Q: The target is the Gloeobacter protein Gsl1937, possibly just one domain of it. Its sequence is: MTDIPVSQSAIAEWMKAYIGDFLNVDAQQVDVQTDFERFGLDSAIVVSLISELEEWLELELSPALLFEYPTIDSMAEHLYHQKRQAALTQPVQP

The starting binder is a nanobody, numbered sequentially along the chain: QVQLQESGGGLVQAGGSLRLSCAASGNLSGVVRMGWYRQAPGKEREFVASISRFGNTNYADSVKGRFTISRDNAKNTVYLQMNSLKPEDTAVYYCAVEKFEIYDDGGLTTYWGQGTQVTVSS

In silico complex, binder last:
Amino acid sequence: MTDIPVSQSAIAEWMKAYIGDFLNVDAQQVDVQTDFERFGLDSAIVVSLISELEEWLELELSPALLFEYPTIDSMAEHLYHQKRQAALTQPVQP
Amino acid sequence: QVQLQESGGGLVQAGGSLRLSCAASGNLSGVVRMGWYRQAPGKEREFVASISRFGNTNYADSVKGRFTISRDNAKNTVYLQMNSLKPEDTAVYYCAVEKFEIYDDGGLTTYWGQGTQVTVSS
């Protein structure tokens, strides 16, 4: 019915833009294979990042995901599959 | 989608000041940046200023030191304070929002307001 899900690459690009804005660098300079801990994100920024992903993707997410999926690449893959699974089990509200 | 409403334009003498506002509404999830562009008659639309979610600002060289962009996140509103206005600042000023969509082609999309006229008389 709708044009969902968002692509894995679009999720990765969103995260590069977020972290790039946090670090005040071009998103293209953000390496998707760098562990999140190397970007110097404090706990408030981690919570904010997850909250904005929840709002954008319309999912329920935990900050613990950054430990389970410690890179943009792995997180984007996980979120893509989580979004796809949610679409299959929760029909679109008109 | 995103709706943008600009206000604050008008006629002002050279050396004067104006403050533009842009209120954003609709689905604002995925927004990464808000900003201002302008277009003078017969010219291409040009970048003026932008502000990121973390407050990082960027300005065109022609307005640095005279214009200040700011935002009120609670109201989803961005402002452009324009001081020391010059006749060459005369243009239609457009609010812009850059946002990621959640569709499968999910790229960055720019939404535009309808614009507000700023006229600086010499």

A: All structures and effects on binding here are a model's predictions, and none has been measured.

Q: Does the binder's Arg53Ser mutant gain or lose affinity compared with the starting design?

A: Neither; predicted affinity is conserved, so the start remains the current lead. In CDR2, Arg53 packs against target Tyr18 and forms a salt bridge with Glu52. Serine gives these up, and binder Arg33 loses its salt bridge to target Asp21. New hydrogen bonds from binder residues 52, 53, 54 and 56 to Asp21 may compensate.

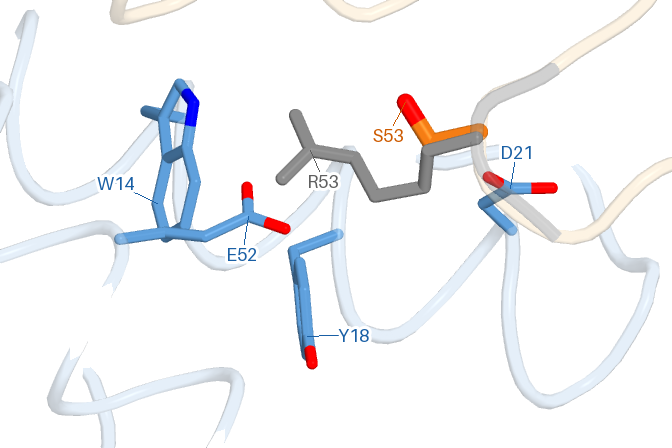
Arg53Ser near target Tyr18, Asp21 and Glu52, with the old side chain gray, the new one orange and target residues blue. In every panel, a dashed line is a polar contact in that particular model; the description keeps to bonds found in a majority of the models.

Q: How does Phe54Tyr change affinity?

A: It probably lowers it sharply. Phe54, also in CDR2, rests against target Tyr18, Asp21 and Phe22, but the tyrosine mutant cannot be placed reliably. This largely hydrophobic patch may have no room or partner for the added hydroxyl.

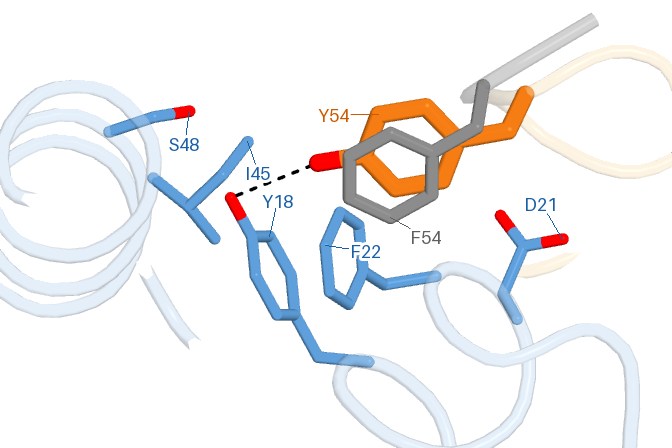
Phe54Tyr near target Tyr18, Phe22 and Ile45.

Q: Do Gly30Val and Phe54Thr together make the binder less effective?

A: Yes, far less in the prediction, and its position becomes uncertain. Gly30 in CDR1 only grazes target Trp14 and Trp56. Valine could strain that loop, or threonine could be too small and polar to replace the ring; the effects cannot be separated.

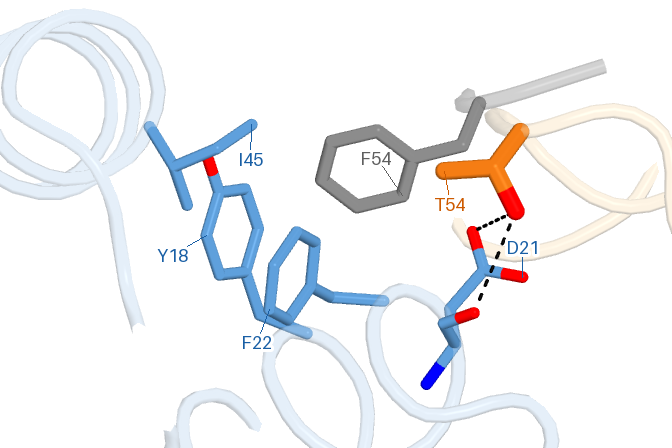
Phe54Thr near target Tyr18, Asp21 and Phe22.

Q: Is my colleague right that Phe100Tyr binds more poorly than the current lead?

A: No, it is predicted to bind more strongly and becomes the current lead. This CDR3 residue keeps its packing on target Glu13, Trp14 and Trp56 and its backbone hydrogen bond to Trp56. Binder Val32 takes over the contact with target Ala17, while binder Ile102 reaches Leu57 and switches its backbone pairing from Val6 to Ser7. The hydroxyl has no evident partner, so the benefit may come from this resettling.

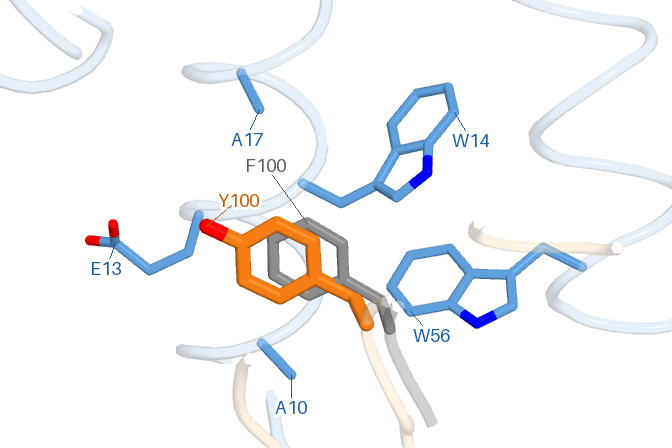
Phe100Tyr near target Glu13, Trp14, Ala17 and Trp56.

Q: Does combining Ser29Glu with Phe54Met gain or lose affinity?

A: It loses a great deal of predicted affinity. Ser29 in CDR1 lies against target Glu55 and Trp56, and glutamate puts a like charge beside Glu55. Methionine keeps most of Phe54's packing but misses target Ile45, and contacts around Asp21 rearrange. Repulsion is a plausible cause, though this pair cannot establish it.

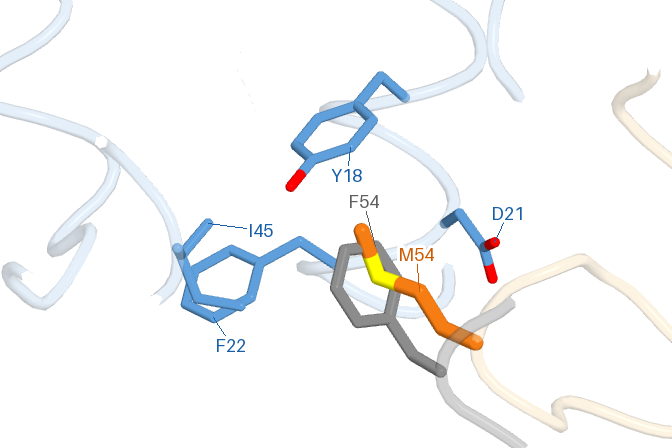
Phe54Met near target Tyr18, Phe22 and Ile45.

Q: What does Tyr103Asn do to affinity?

A: It probably lowers it. Tyr103 in CDR3 covers target Pro5, Val6 and Lys83 and hydrogen-bonds to the lysine. Asparagine merely brushes Ile4, and seems too short and polar to replace that packing.

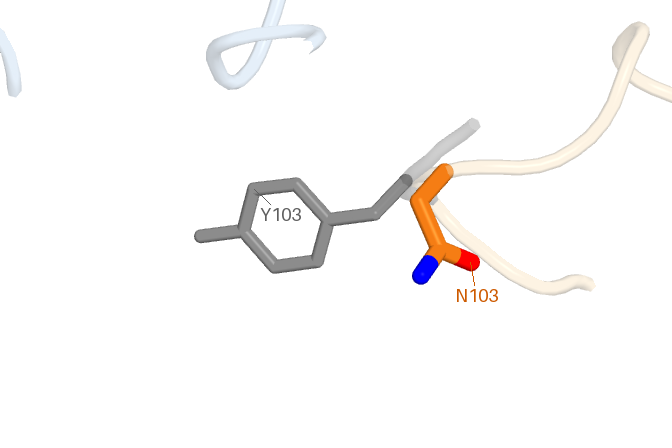
Tyr103Asn, with the old binder laid onto the new pose and no target residue near enough to draw.

Q: Does Arg53Gly render the binder less effective?

A: No, the model finds it more effective, and it joins Tyr100 in the current lead. Arginine's packing on target Tyr18 and salt bridges to Asp21 and Glu52 disappear, as do the Arg33 salt bridge and Tyr103's hydrogen bond. Instead, binder Ser52, Asn56 and the backbone of residues 53 and 54 hydrogen-bond to Asp21. Serine gave the same network without a gain, so glycine's backbone freedom, or the different lead, may matter.

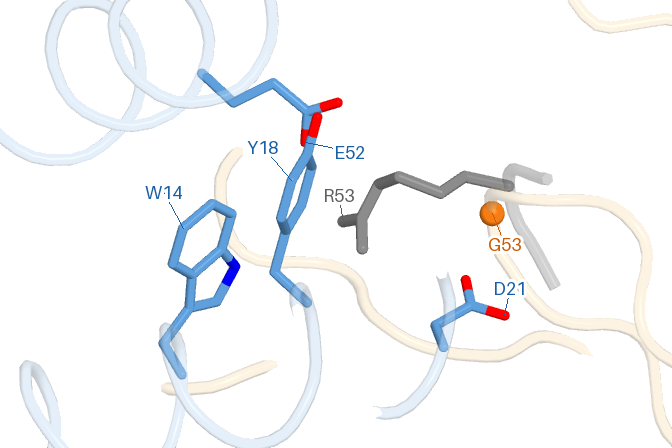
Arg53Gly near target Tyr18, Asp21 and Glu52.

Q: My colleague thinks Asp104Thr weakens binding. Is that so?

A: No, predicted binding is comparable, and Asp104 stays. Both residues pair with target Pro5 through a backbone hydrogen bond, which presumably makes this CDR3 side chain less important.

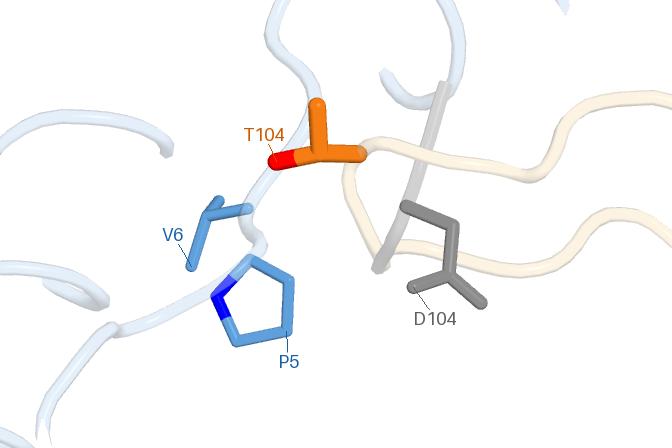
Asp104Thr near target Pro5 and Val6.

Q: Does Ser52Asp gain or lose affinity against the current lead?

A: It is predicted to lose heavily, with no dependable binding arrangement. Binder Ser52 hydrogen-bonds to target Asp21. Aspartate would replace that donor with a repelling negative charge.

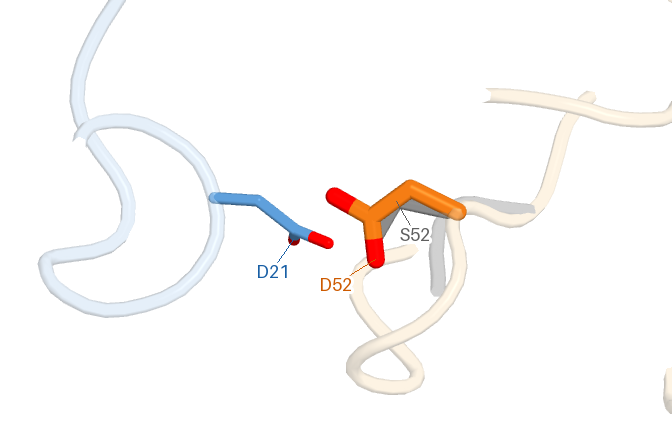
Ser52Asp near target Asp21, with the mutant laid onto the earlier design's pose.

Q: How does Asn56Asp affect affinity?

A: It probably lowers it greatly, and the complex becomes uncertain. Binder Asn56 hydrogen-bonds to both the side chain and backbone of target Asp21 and touches Asn24. Aspartate has nearly the same shape, which points to the lost amide donor and added charge.

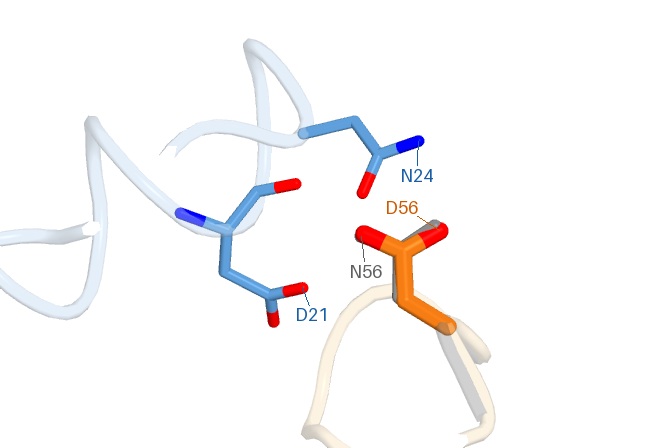
Asn56Asp near target Asp21 and Asn24, with the mutant laid onto the earlier design's pose.

Q: Does Ser52Pro leave the binder less effective?

A: Yes, much less in the model, which finds no convincing placement. Proline cannot donate serine's hydrogen bond to target Asp21, and its ring may also distort CDR2.

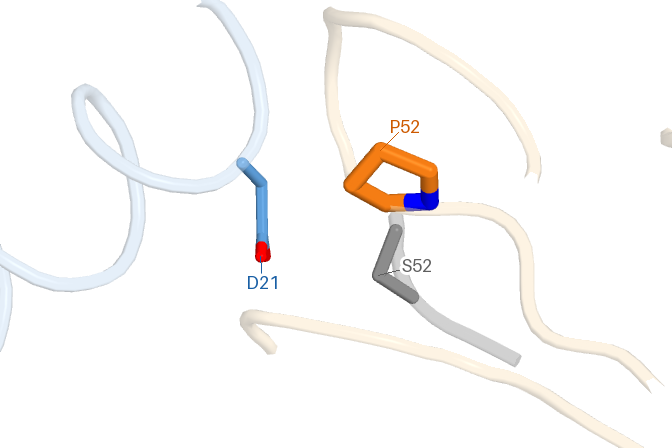
Ser52Pro near target Asp21.

Q: Does Phe54Trp bind more poorly, as my colleague suspects?

A: Yes, the prediction agrees, by a wide margin. Tryptophan still touches target Tyr18 and Asp21 but loses Phe22, Ile45 and the backbone hydrogen bond to Asp21. Binder Gly53 loses its hydrogen bond too, and Asn56 leaves target Asn24. The larger ring apparently pushes the loop out of position.

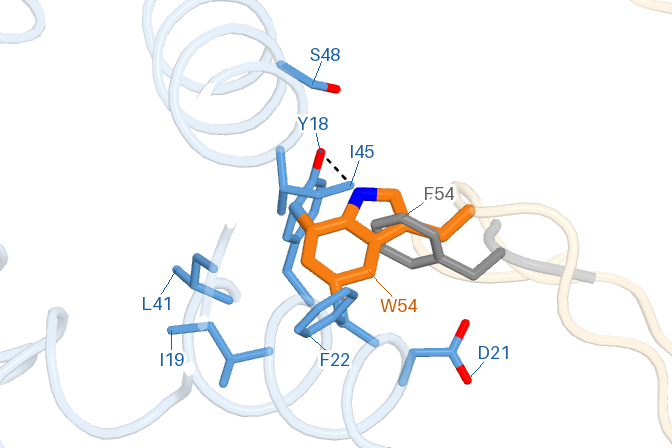
Phe54Trp near target Tyr18, Asp21, Phe22 and Ile45.

Q: Is affinity gained or lost with Asn58Lys?

A: Neither, according to the model, so Asn58 stays. This CDR2 position makes no consistent target contact with either side chain, so the added charge seems to find no lasting partner.

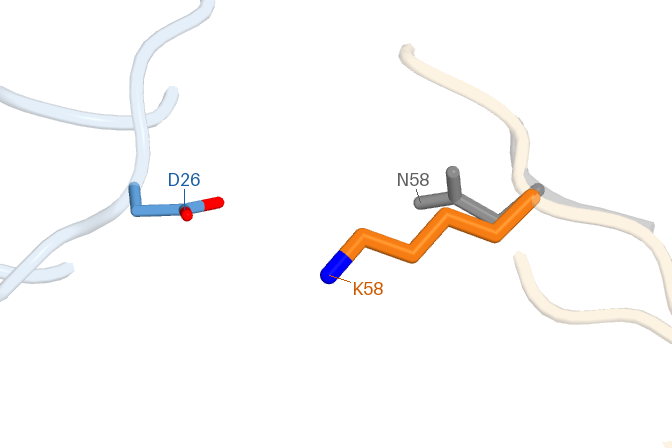
Asn58Lys near target Asp26.

Q: How do Phe54Leu and Asn56Phe together change affinity?

A: They probably reduce it severely, leaving no trustworthy complex. Leucine replaces the ring lying on target Tyr18, Phe22 and Ile45, while phenylalanine at 56 cannot make the amide's hydrogen bonds to Asp21. Either could be responsible.

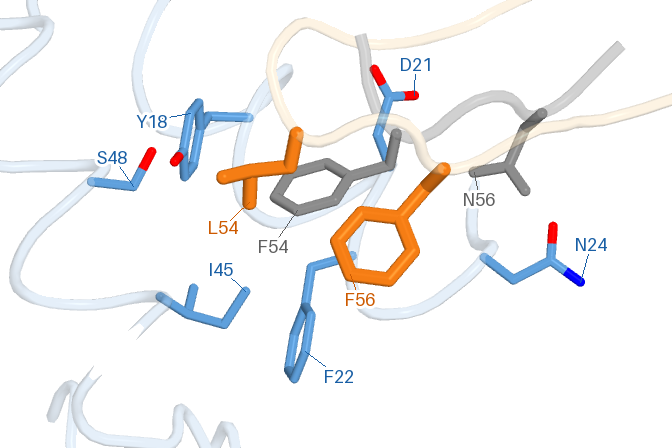
Phe54Leu and Asn56Phe near target Tyr18, Asp21, Phe22 and Asn24.

Q: Do Ser29Gly and Tyr100Ile make the binder less effective?

A: No, it is predicted to be more effective, and both enter the current lead. Gly29 gives up serine's packing on target Glu55 and only skims Trp56. Ile100 keeps tyrosine's contacts and adds target Ala10, while the backbones of binder Asp104 and Asp105 gain hydrogen bonds to target Ser7 and Ser9. A compact hydrophobic residue may seat CDR3 more closely, but neither mutation can be credited alone.

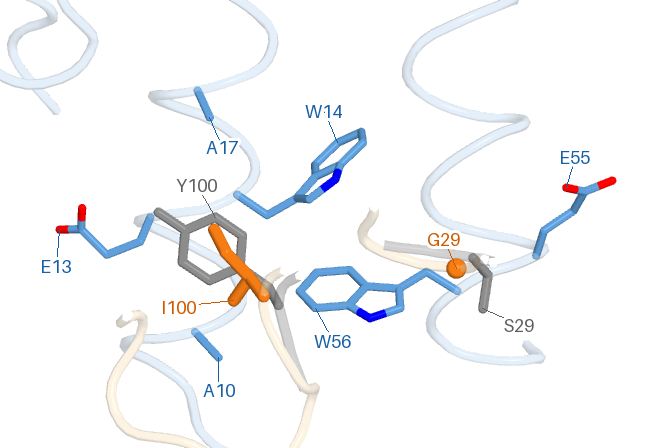
Tyr100Ile and Ser29Gly near target Ala10, Trp14, Glu55 and Trp56.

Q: My colleague expects Phe54Met alone to bind more poorly. Does it?

A: No, computed binding is similar, and Phe54 is retained. Flexible, nonpolar methionine preserves the packing on target Tyr18, Asp21, Phe22 and Ile45, along with the backbone hydrogen bond. That casts suspicion on Ser29Glu in the earlier pair, although the lead has changed since.

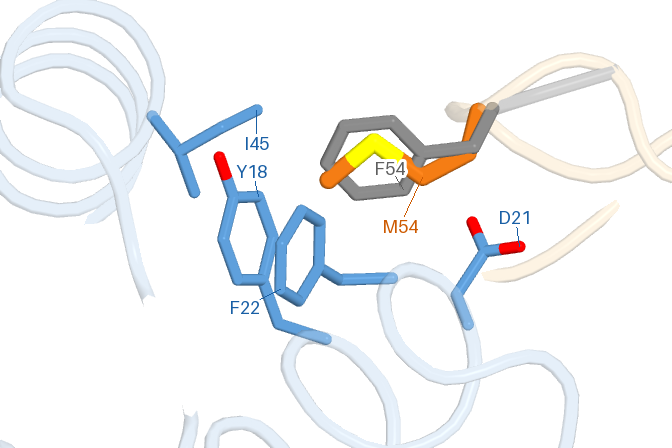
Phe54Met near target Tyr18, Asp21, Phe22 and Ile45.

Q: Does pairing Gly30Arg with Glu101Tyr gain or lose affinity?

A: It loses much of its predicted affinity and cannot be docked with confidence. Binder Gly30 lightly touches target Trp14 and Trp56, as Glu101 in CDR3 does Ala10 and Trp56. Larger residues might crowd the surface, but such faint contacts do not explain the result.

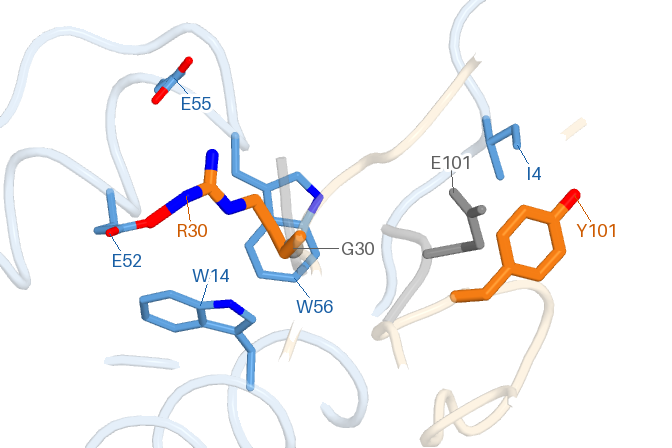
Gly30Arg and Glu101Tyr near target Trp14, Glu55 and Trp56.

Q: How does Gly106Thr change affinity?

A: It probably lowers it substantially. Gly106 in CDR3 just grazes target Ser9, Ala10 and Glu13, and threonine holds no stable contact. The backbone hydrogen bonds from binder Ile100, Asp104 and Asp105 vanish, suggesting that the loop needs glycine's small size or flexibility.

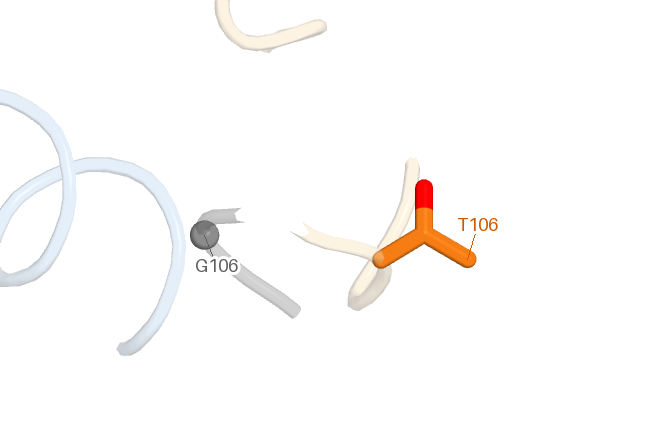
Gly106Thr, with the old binder laid onto the new pose and no target residue near enough to draw.

Q: Which design is best overall?

A: The one carrying Ser29Gly, Arg53Gly and Phe100Ile, whose confidently modelled interface is predicted to bind far better than the start: QVQLQESGGGLVQAGGSLRLSCAASGNLGGVVRMGWYRQAPGKEREFVASISGFGNTNYADSVKGRFTISRDNAKNTVYLQMNSLKPEDTAVYYCAVEKIEIYDDGGLTTYWGQGTQVTVSS

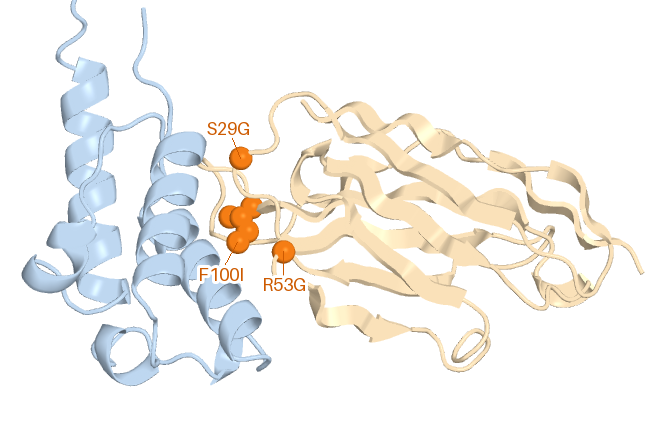
The final complex, with the target pale blue, the binder pale orange and side chains that differ from the start as orange spheres.

Q: What does this target want from a binder?

A: The predictions favor two anchors. In CDR2, Ser52, Asn56 and the backbone of Gly53 and Phe54 surround target Asp21 with hydrogen bonds. Position 54 needs a hydrophobic side chain that fits Tyr18, Phe22 and Ile45: phenylalanine or methionine, rather than tyrosine or tryptophan.

In CDR3, the predictions favor hydrophobic packing from Ile100 and Ile102 around target Trp56, with Ile100 also covering Ala10, Glu13 and Trp14. Tyr103 rests on Pro5, and backbone hydrogen bonds reach Ser7, Ser9 and Trp56.

They argue against negative charge near target Asp21 and possibly Glu55, proline at binder position 52, a small polar residue at 103, and replacing Gly106 with threonine. Enlarging Gly30 also looks risky, though that evidence comes only from paired mutations.